User: How can a nanobody grip a surface that mixes greasy leucines with charged and polar side chains? The target is a JAB domain-containing protein from Sphingomonas daechungensis.

Target: MRYQRAEQPLKLDGPEAAQALFAGCFAESDPARECLWIAHVDSELNCIHLTRHDGIEGEADLPIRAIIADALLQQSSGLLLAHNHPSGDPTPSRMDCLSTRRLAAAASALDCQVLDHLIFAGERSISFRSLGYL

Starting nanobody: EVQLVESGGGLVQPGGSLRLSCAASDYIFSWAVMGWYRQAPGKGREFVAAINYGGGTEYADSVKGRFTISRDNSKNTVYLQMNSLRAEDTAVYYCAALLNVDDEEYYWGQGTQVTVSS

Predicted complex (target, then binder):
Amino acid sequence: MRYQRAEQPLKLDGPEAAQALFAGCFAESDPARECLWIAHVDSELNCIHLTRHDGIEGEADLPIRAIIADALLQQSSGLLLAHNHPSGDPTPSRMDCLSTRRLAAAASALDCQVLDHLIFAGERSISFRSLGYL
Amino acid sequence: EVQLVESGGGLVQPGGSLRLSCAASDYIFSWAVMGWYRQAPGKGREFVAAINYGGGTEYADSVKGRFTISRDNSKNTVYLQMNSLRAEDTAVYYCAALLNVDDEEYYWGQGTQVTVSS
């Protein structure tokens, strides 16, 4: 997590910025355990909130209620998601895709858009948006 | 509140050129697939061109080689350069944004009229 010095917020203005943020997050976590990171952005793409959800082992059912509650509280305009596959295979599961779609629909009702979902597996990652799932 | 605002429409002679602009009020649309659609009187809205956040483009067959879509994310703006205009290009042109492909919900601008007439 970055400290804000002299009002210099982190901007998540594209896939490279999102990749760099989440690569940093996973570099400091246990690669054998699944976790989910969520970055919230405002309408200028400043990162305004970053959360971690542990213990999602082998099942990619997103904690949608918690995510939506955070988005409402933070008045988020966008969400970026990332989780890891300890298996080393970054391929999205069917549940990864379904859960992301459900979250996107719920968030959209609150004028909050899911901007991307990244999956990290070892040194590889993939983007839902690049693959056309978003 | 998100808004897409088109400008640059007008009256032009056949063979002429126009450049349409679409300004977005929210920078989250730098992540979107942005596009142009058009609707002639008494017809349905039809696809014209799209550009994804990585710069990949797609065009309707009827406009390939004559129209060019581009985007400038620093200005949060999408452009449609229209060359070699024909009478059949007459329509209201709408800017559209799609952030979630499976959502099937587009964000639309108000439209700008393009009239090609001698």

Advisor: It must bury nonpolar surface without stranding polar groups. Every structure and binding outcome here comes from computation rather than experiment. Mutations are in the binder, numbered sequentially rather than by an antibody scheme. The starting design has no reliable pose.

User: Is tyrosine 53 to glutamate, in CDR2, worth keeping?

Advisor: Not especially; predicted binding barely changes. Glu53 rests against target Arg129, but the opposite charges bring no evident gain, so tyrosine stays.

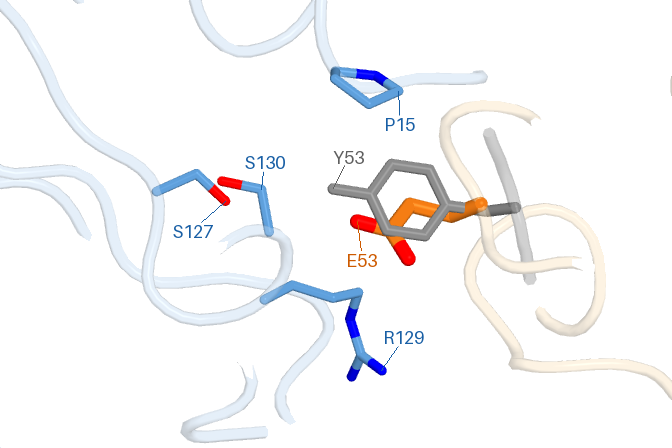
Tyrosine 53 to glutamate near target Arg129 and Ser130, with the old side chain gray, the new orange and target residues blue. Here and below, any dashes link polar atoms that lie close in one sampled model; only those that persist from model to model count as bonds in the text.

User: How does tyrosine 53 to lysine fare?

Advisor: It is predicted to fare worse than the start. No dependable pose emerges, so repulsion from target Arg129 is only a guess.

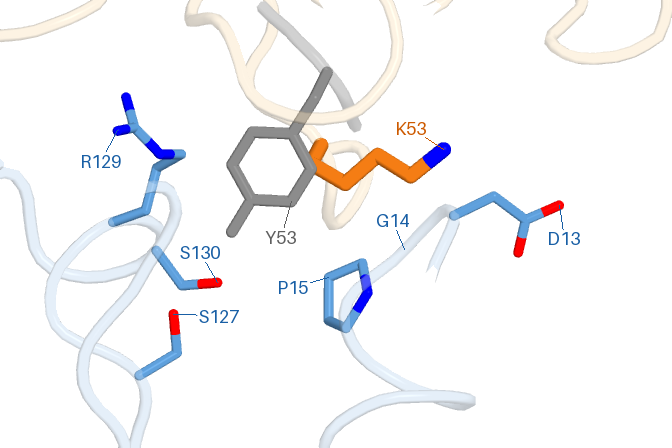
Tyrosine 53 to lysine near target Pro15 and Arg129.

User: Can isoleucine 28 to threonine, tryptophan 31 to valine, asparagine 100 to isoleucine and aspartate 103 to serine together out-bind the start?

Advisor: No, the prediction falls short. These CDR1 and CDR3 mutations leave the placement uncertain, so contacts cannot explain why.

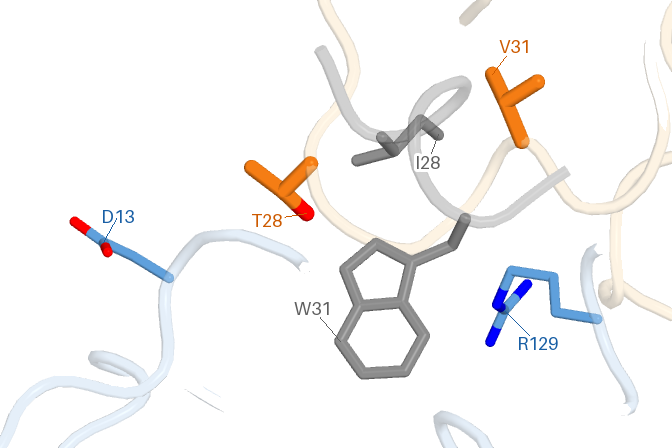
Tryptophan 31 to valine and isoleucine 28 to threonine near target Asp13 and Arg129, with the old binder overlaid on the new pose.

User: Are valine 33 to threonine and aspartate 102 to alanine worth adopting?

Advisor: Yes, predicted binding improves, and both carry forward. A credible pose appears, with CDR3's Ala102 against target Arg101, while CDR1's Thr33 makes no consistent contact. Either mutation could be responsible.

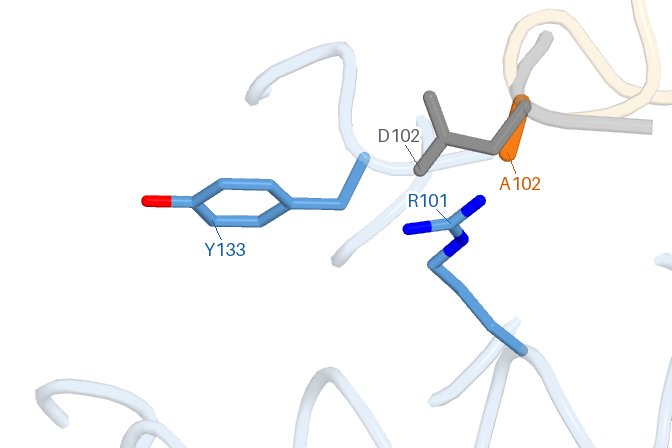
Aspartate 102 to alanine near target Arg101 and Tyr133.

User: How does adding alanine 32 to glycine, valine 101 to threonine, alanine 102 to glycine and aspartate 103 to threonine fare?

Advisor: Far worse, by prediction, and the pose becomes unreliable. Binder Val101 had rested on target Leu134, which may suit polar threonine less, and glycines may loosen the loops. The trial isolates neither cause.

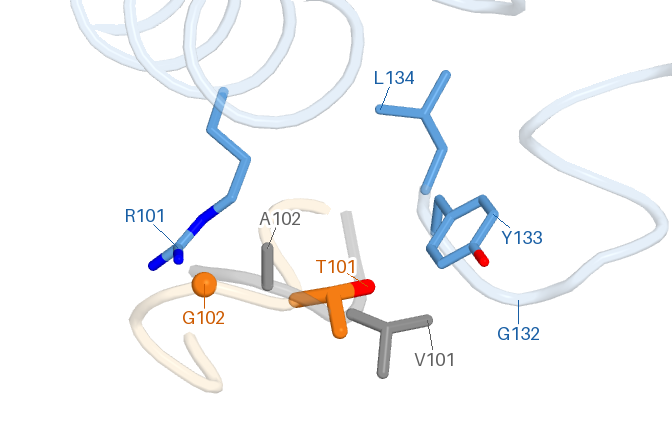
Valine 101 to threonine and alanine 102 to glycine, overlaid on the earlier pose near target Arg101 and Leu134.

User: Can tyrosine 27 to tryptophan, asparagine 100 to arginine, valine 101 to phenylalanine and tyrosine 107 to leucine beat the best design so far?

Advisor: No, modelled binding falls far short, with no clear pose. Previously, binder Tyr27 lay against target Glu44 and Leu45, and binder Tyr107 hydrogen-bonded to target Gln113. Three larger side chains may crowd the interface.

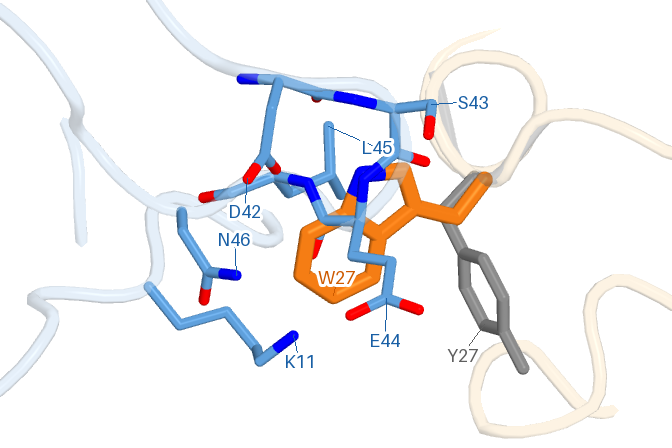
Tyrosine 27 to tryptophan, overlaid on the earlier pose near target Ser43, Glu44 and Leu45.

User: Would glutamate 105 to lysine be worth keeping?

Advisor: Yes, computed binding improves, so it stays. This CDR3 position goes from no stable contact to grazing target Ser108. The charge reversal may matter more than that touch.

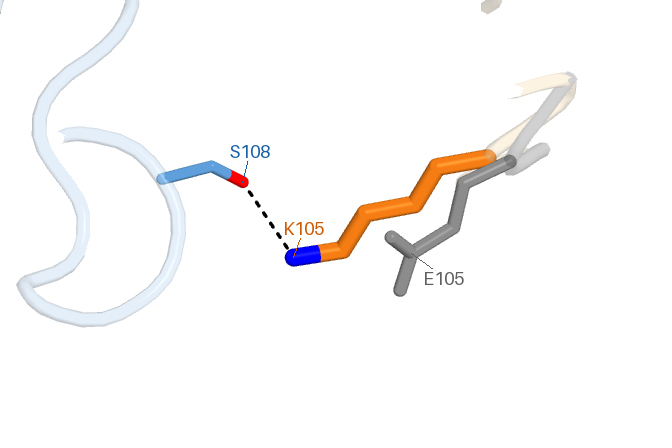
Glutamate 105 to lysine near target Ser108.

User: How does glycine 54 to aspartate compare?

Advisor: It is predicted to fare better and is kept. Neither residue steadily contacts the target, so the cause is unclear. Its CDR2 neighbour Tyr53 trades a hydrogen bond with target Ser130 for packing.

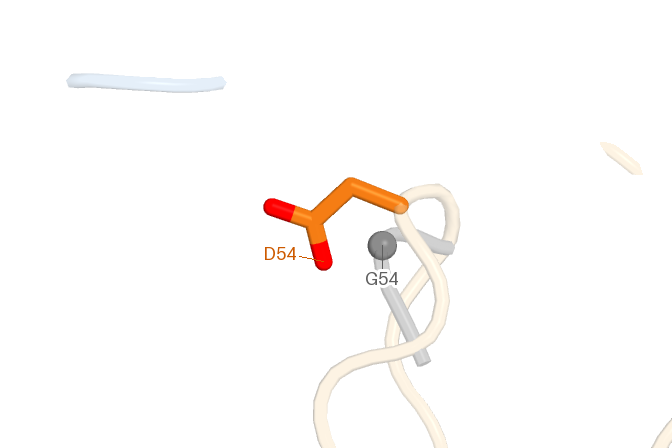
Glycine 54 to aspartate, with no target residue close enough to draw.

User: Can glycine 56 to serine, alanine 102 to glycine, aspartate 103 to threonine and tyrosine 107 to phenylalanine out-bind that design?

Advisor: Yes, in the prediction, and all four carry forward. Binder position 103 swaps a hydrogen bond to target Ser108 for packing against target Ala104, plausibly through threonine's methyl group. Phe107 loses the hydrogen bond to target Gln113, Gly102 only brushes target Arg101, and Ser56 has no lasting contact. Binder Tyr53 regains its hydrogen bond. No single mutation can take the credit.

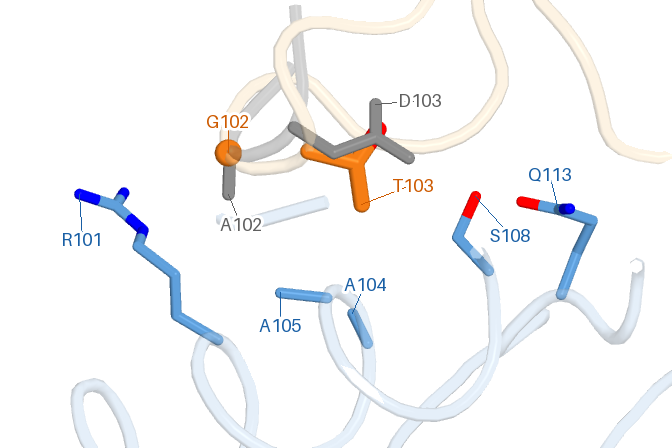
Aspartate 103 to threonine and alanine 102 to glycine near target Arg101, Ala104 and Ser108.

User: Are aspartate 26 to tyrosine, isoleucine 28 to lysine, tryptophan 31 to histidine and phenylalanine 107 to aspartate worth adopting?

Advisor: No, predicted binding declines sharply, leaving no trustworthy pose. Binder Ile28 and Trp31 had both covered target Leu45 and Leu115, a greasy patch that probably suits charged or polar replacements poorly.

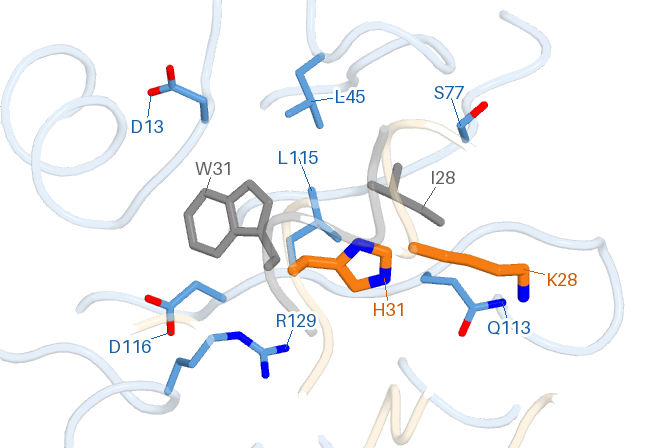
Tryptophan 31 to histidine and isoleucine 28 to lysine, overlaid on the earlier pose near target Leu45 and Leu115.

User: How do tryptophan 31 to asparagine, leucine 99 to lysine, threonine 103 to tyrosine and phenylalanine 107 to leucine fare?

Advisor: Far worse in the model, with no convincing placement. Asparagine probably cannot replace tryptophan's broad packing, and lysine adds charge where binder Leu99 met target Gln113, though any of the four could contribute.

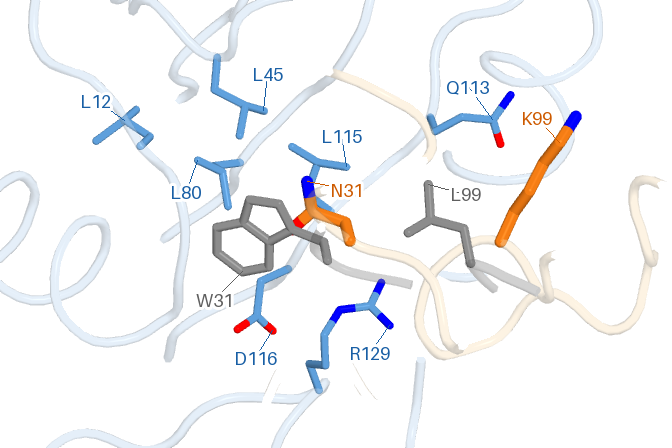
Tryptophan 31 to asparagine and leucine 99 to lysine, overlaid on the earlier pose near target Gln113, Leu115 and Arg129.

User: Can leucine 99 to glutamate with threonine 103 to isoleucine out-bind the best design so far?

Advisor: No, it is predicted to fall far short. Glu99 hydrogen-bonds to target Ser108 and Gln113, and Ile103 meets target Ala105. But two hydrogen bonds vanish: from binder residue 99's backbone to target Arg129, and from binder Asn100 to target Val114's backbone. The new bonds may not repay those losses and the cost of stripping water from glutamate.

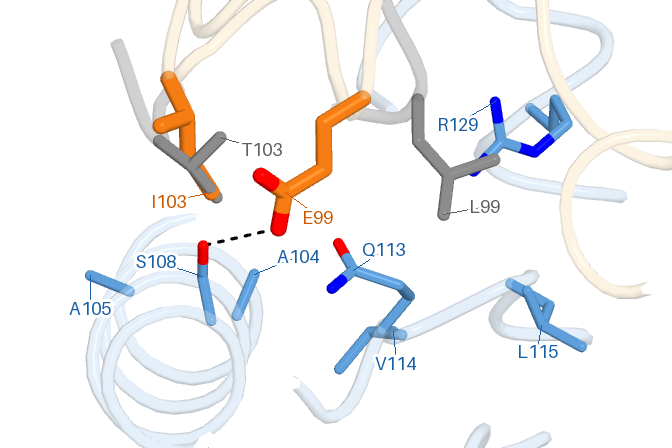
Leucine 99 to glutamate and threonine 103 to isoleucine near target Ala105, Ser108 and Gln113.

User: Is tryptophan 31 to phenylalanine alone worth keeping?

Advisor: No, expected binding declines. Phenylalanine still reaches target Leu45, Leu80 and Leu115, but loses the hydrogen bond to target Leu12's backbone and packing against target Asp13 and Asp116. Tryptophan's ring NH and size both seem useful.

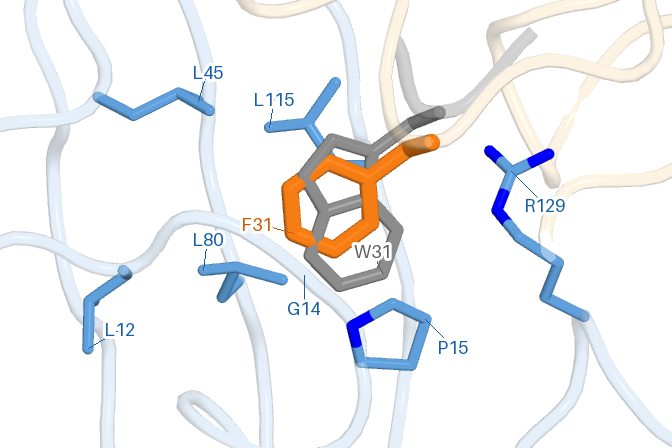
Tryptophan 31 to phenylalanine near target Leu12, Leu45, Leu80 and Leu115.

User: How does isoleucine 28 to leucine with phenylalanine 107 to tyrosine fare?

Advisor: Predicted binding is far worse. Leu28 loses isoleucine's contact with target Gln113, which Tyr107, like phenylalanine, only skims. Binder Tyr53 also loses its hydrogen bond to target Ser130.

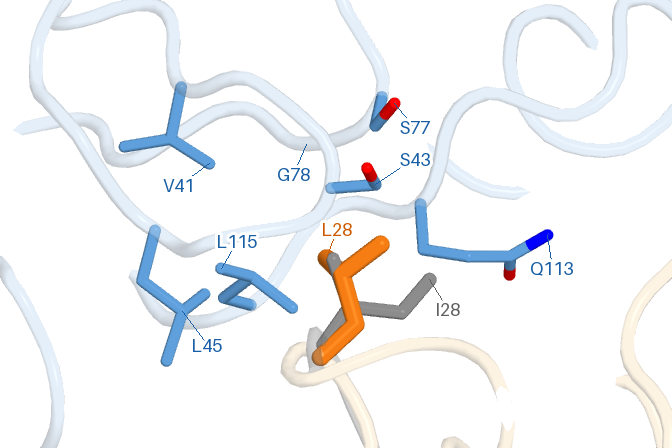
Isoleucine 28 to leucine near target Leu45, Gln113 and Leu115.

User: Can isoleucine 28 to leucine alone beat the best design so far?

Advisor: No, computed binding falls short, though less severely, suggesting that Tyr107 adds to the paired loss. Leu28 touches the same target residues as isoleucine, so the contacts leave this unexplained; isoleucine's branching may simply fit better.

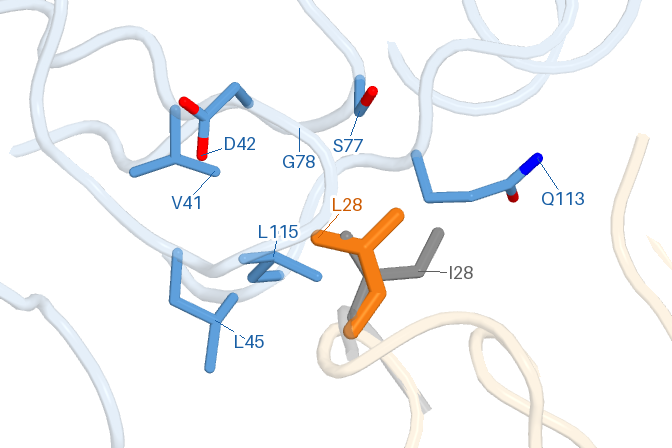
Isoleucine 28 to leucine near target Leu45, Ser77, Gln113 and Leu115.

User: Which design is best overall?

Advisor: The one carrying Thr33, Asp54, Ser56, Gly102, Thr103, Lys105 and Phe107. It is predicted to bind far better than the start, with moderate confidence in its interface.

Final design: EVQLVESGGGLVQPGGSLRLSCAASDYIFSWATMGWYRQAPGKGREFVAAINYDGSTEYADSVKGRFTISRDNSKNTVYLQMNSLRAEDTAVYYCAALLNVGTEKYFWGQGTQVTVSS

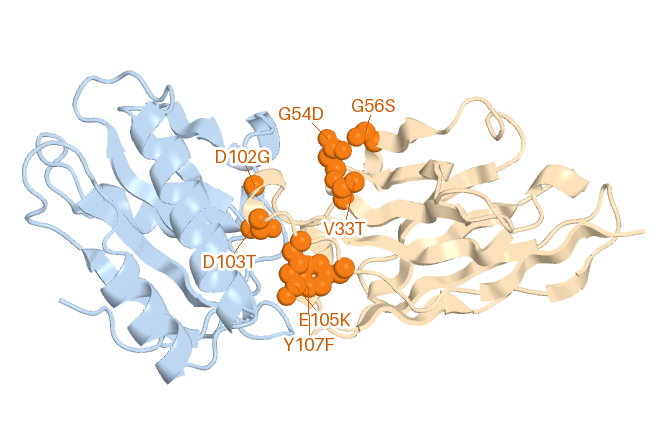
The final complex, with the target pale blue, the binder pale orange and mutated side chains as orange spheres.

User: What does this target want from a binder?

Advisor: The predictions favor a hydrophobic CDR1 over target Leu45 and Leu115: isoleucine at 28, and tryptophan at 31 for its broad ring and hydrogen bond. Binder Tyr27 pairs backbones with target Ser43, while binder Tyr53 lies against target Pro15 and Arg129 and hydrogen-bonds to target Ser130.

In CDR3, they favor uncharged contacts: Leu99 against target Gln113, Asn100 bonding to target Val114's backbone, Val101 against target Leu134 and Thr103 against target Ala104, although these positions change only in combinations.

The predicted gains come from around the edges of this core. Avoid shrinking binder Trp31, reshaping Ile28 or placing lysine at 53, and be wary of charge at binder positions 28 and 99.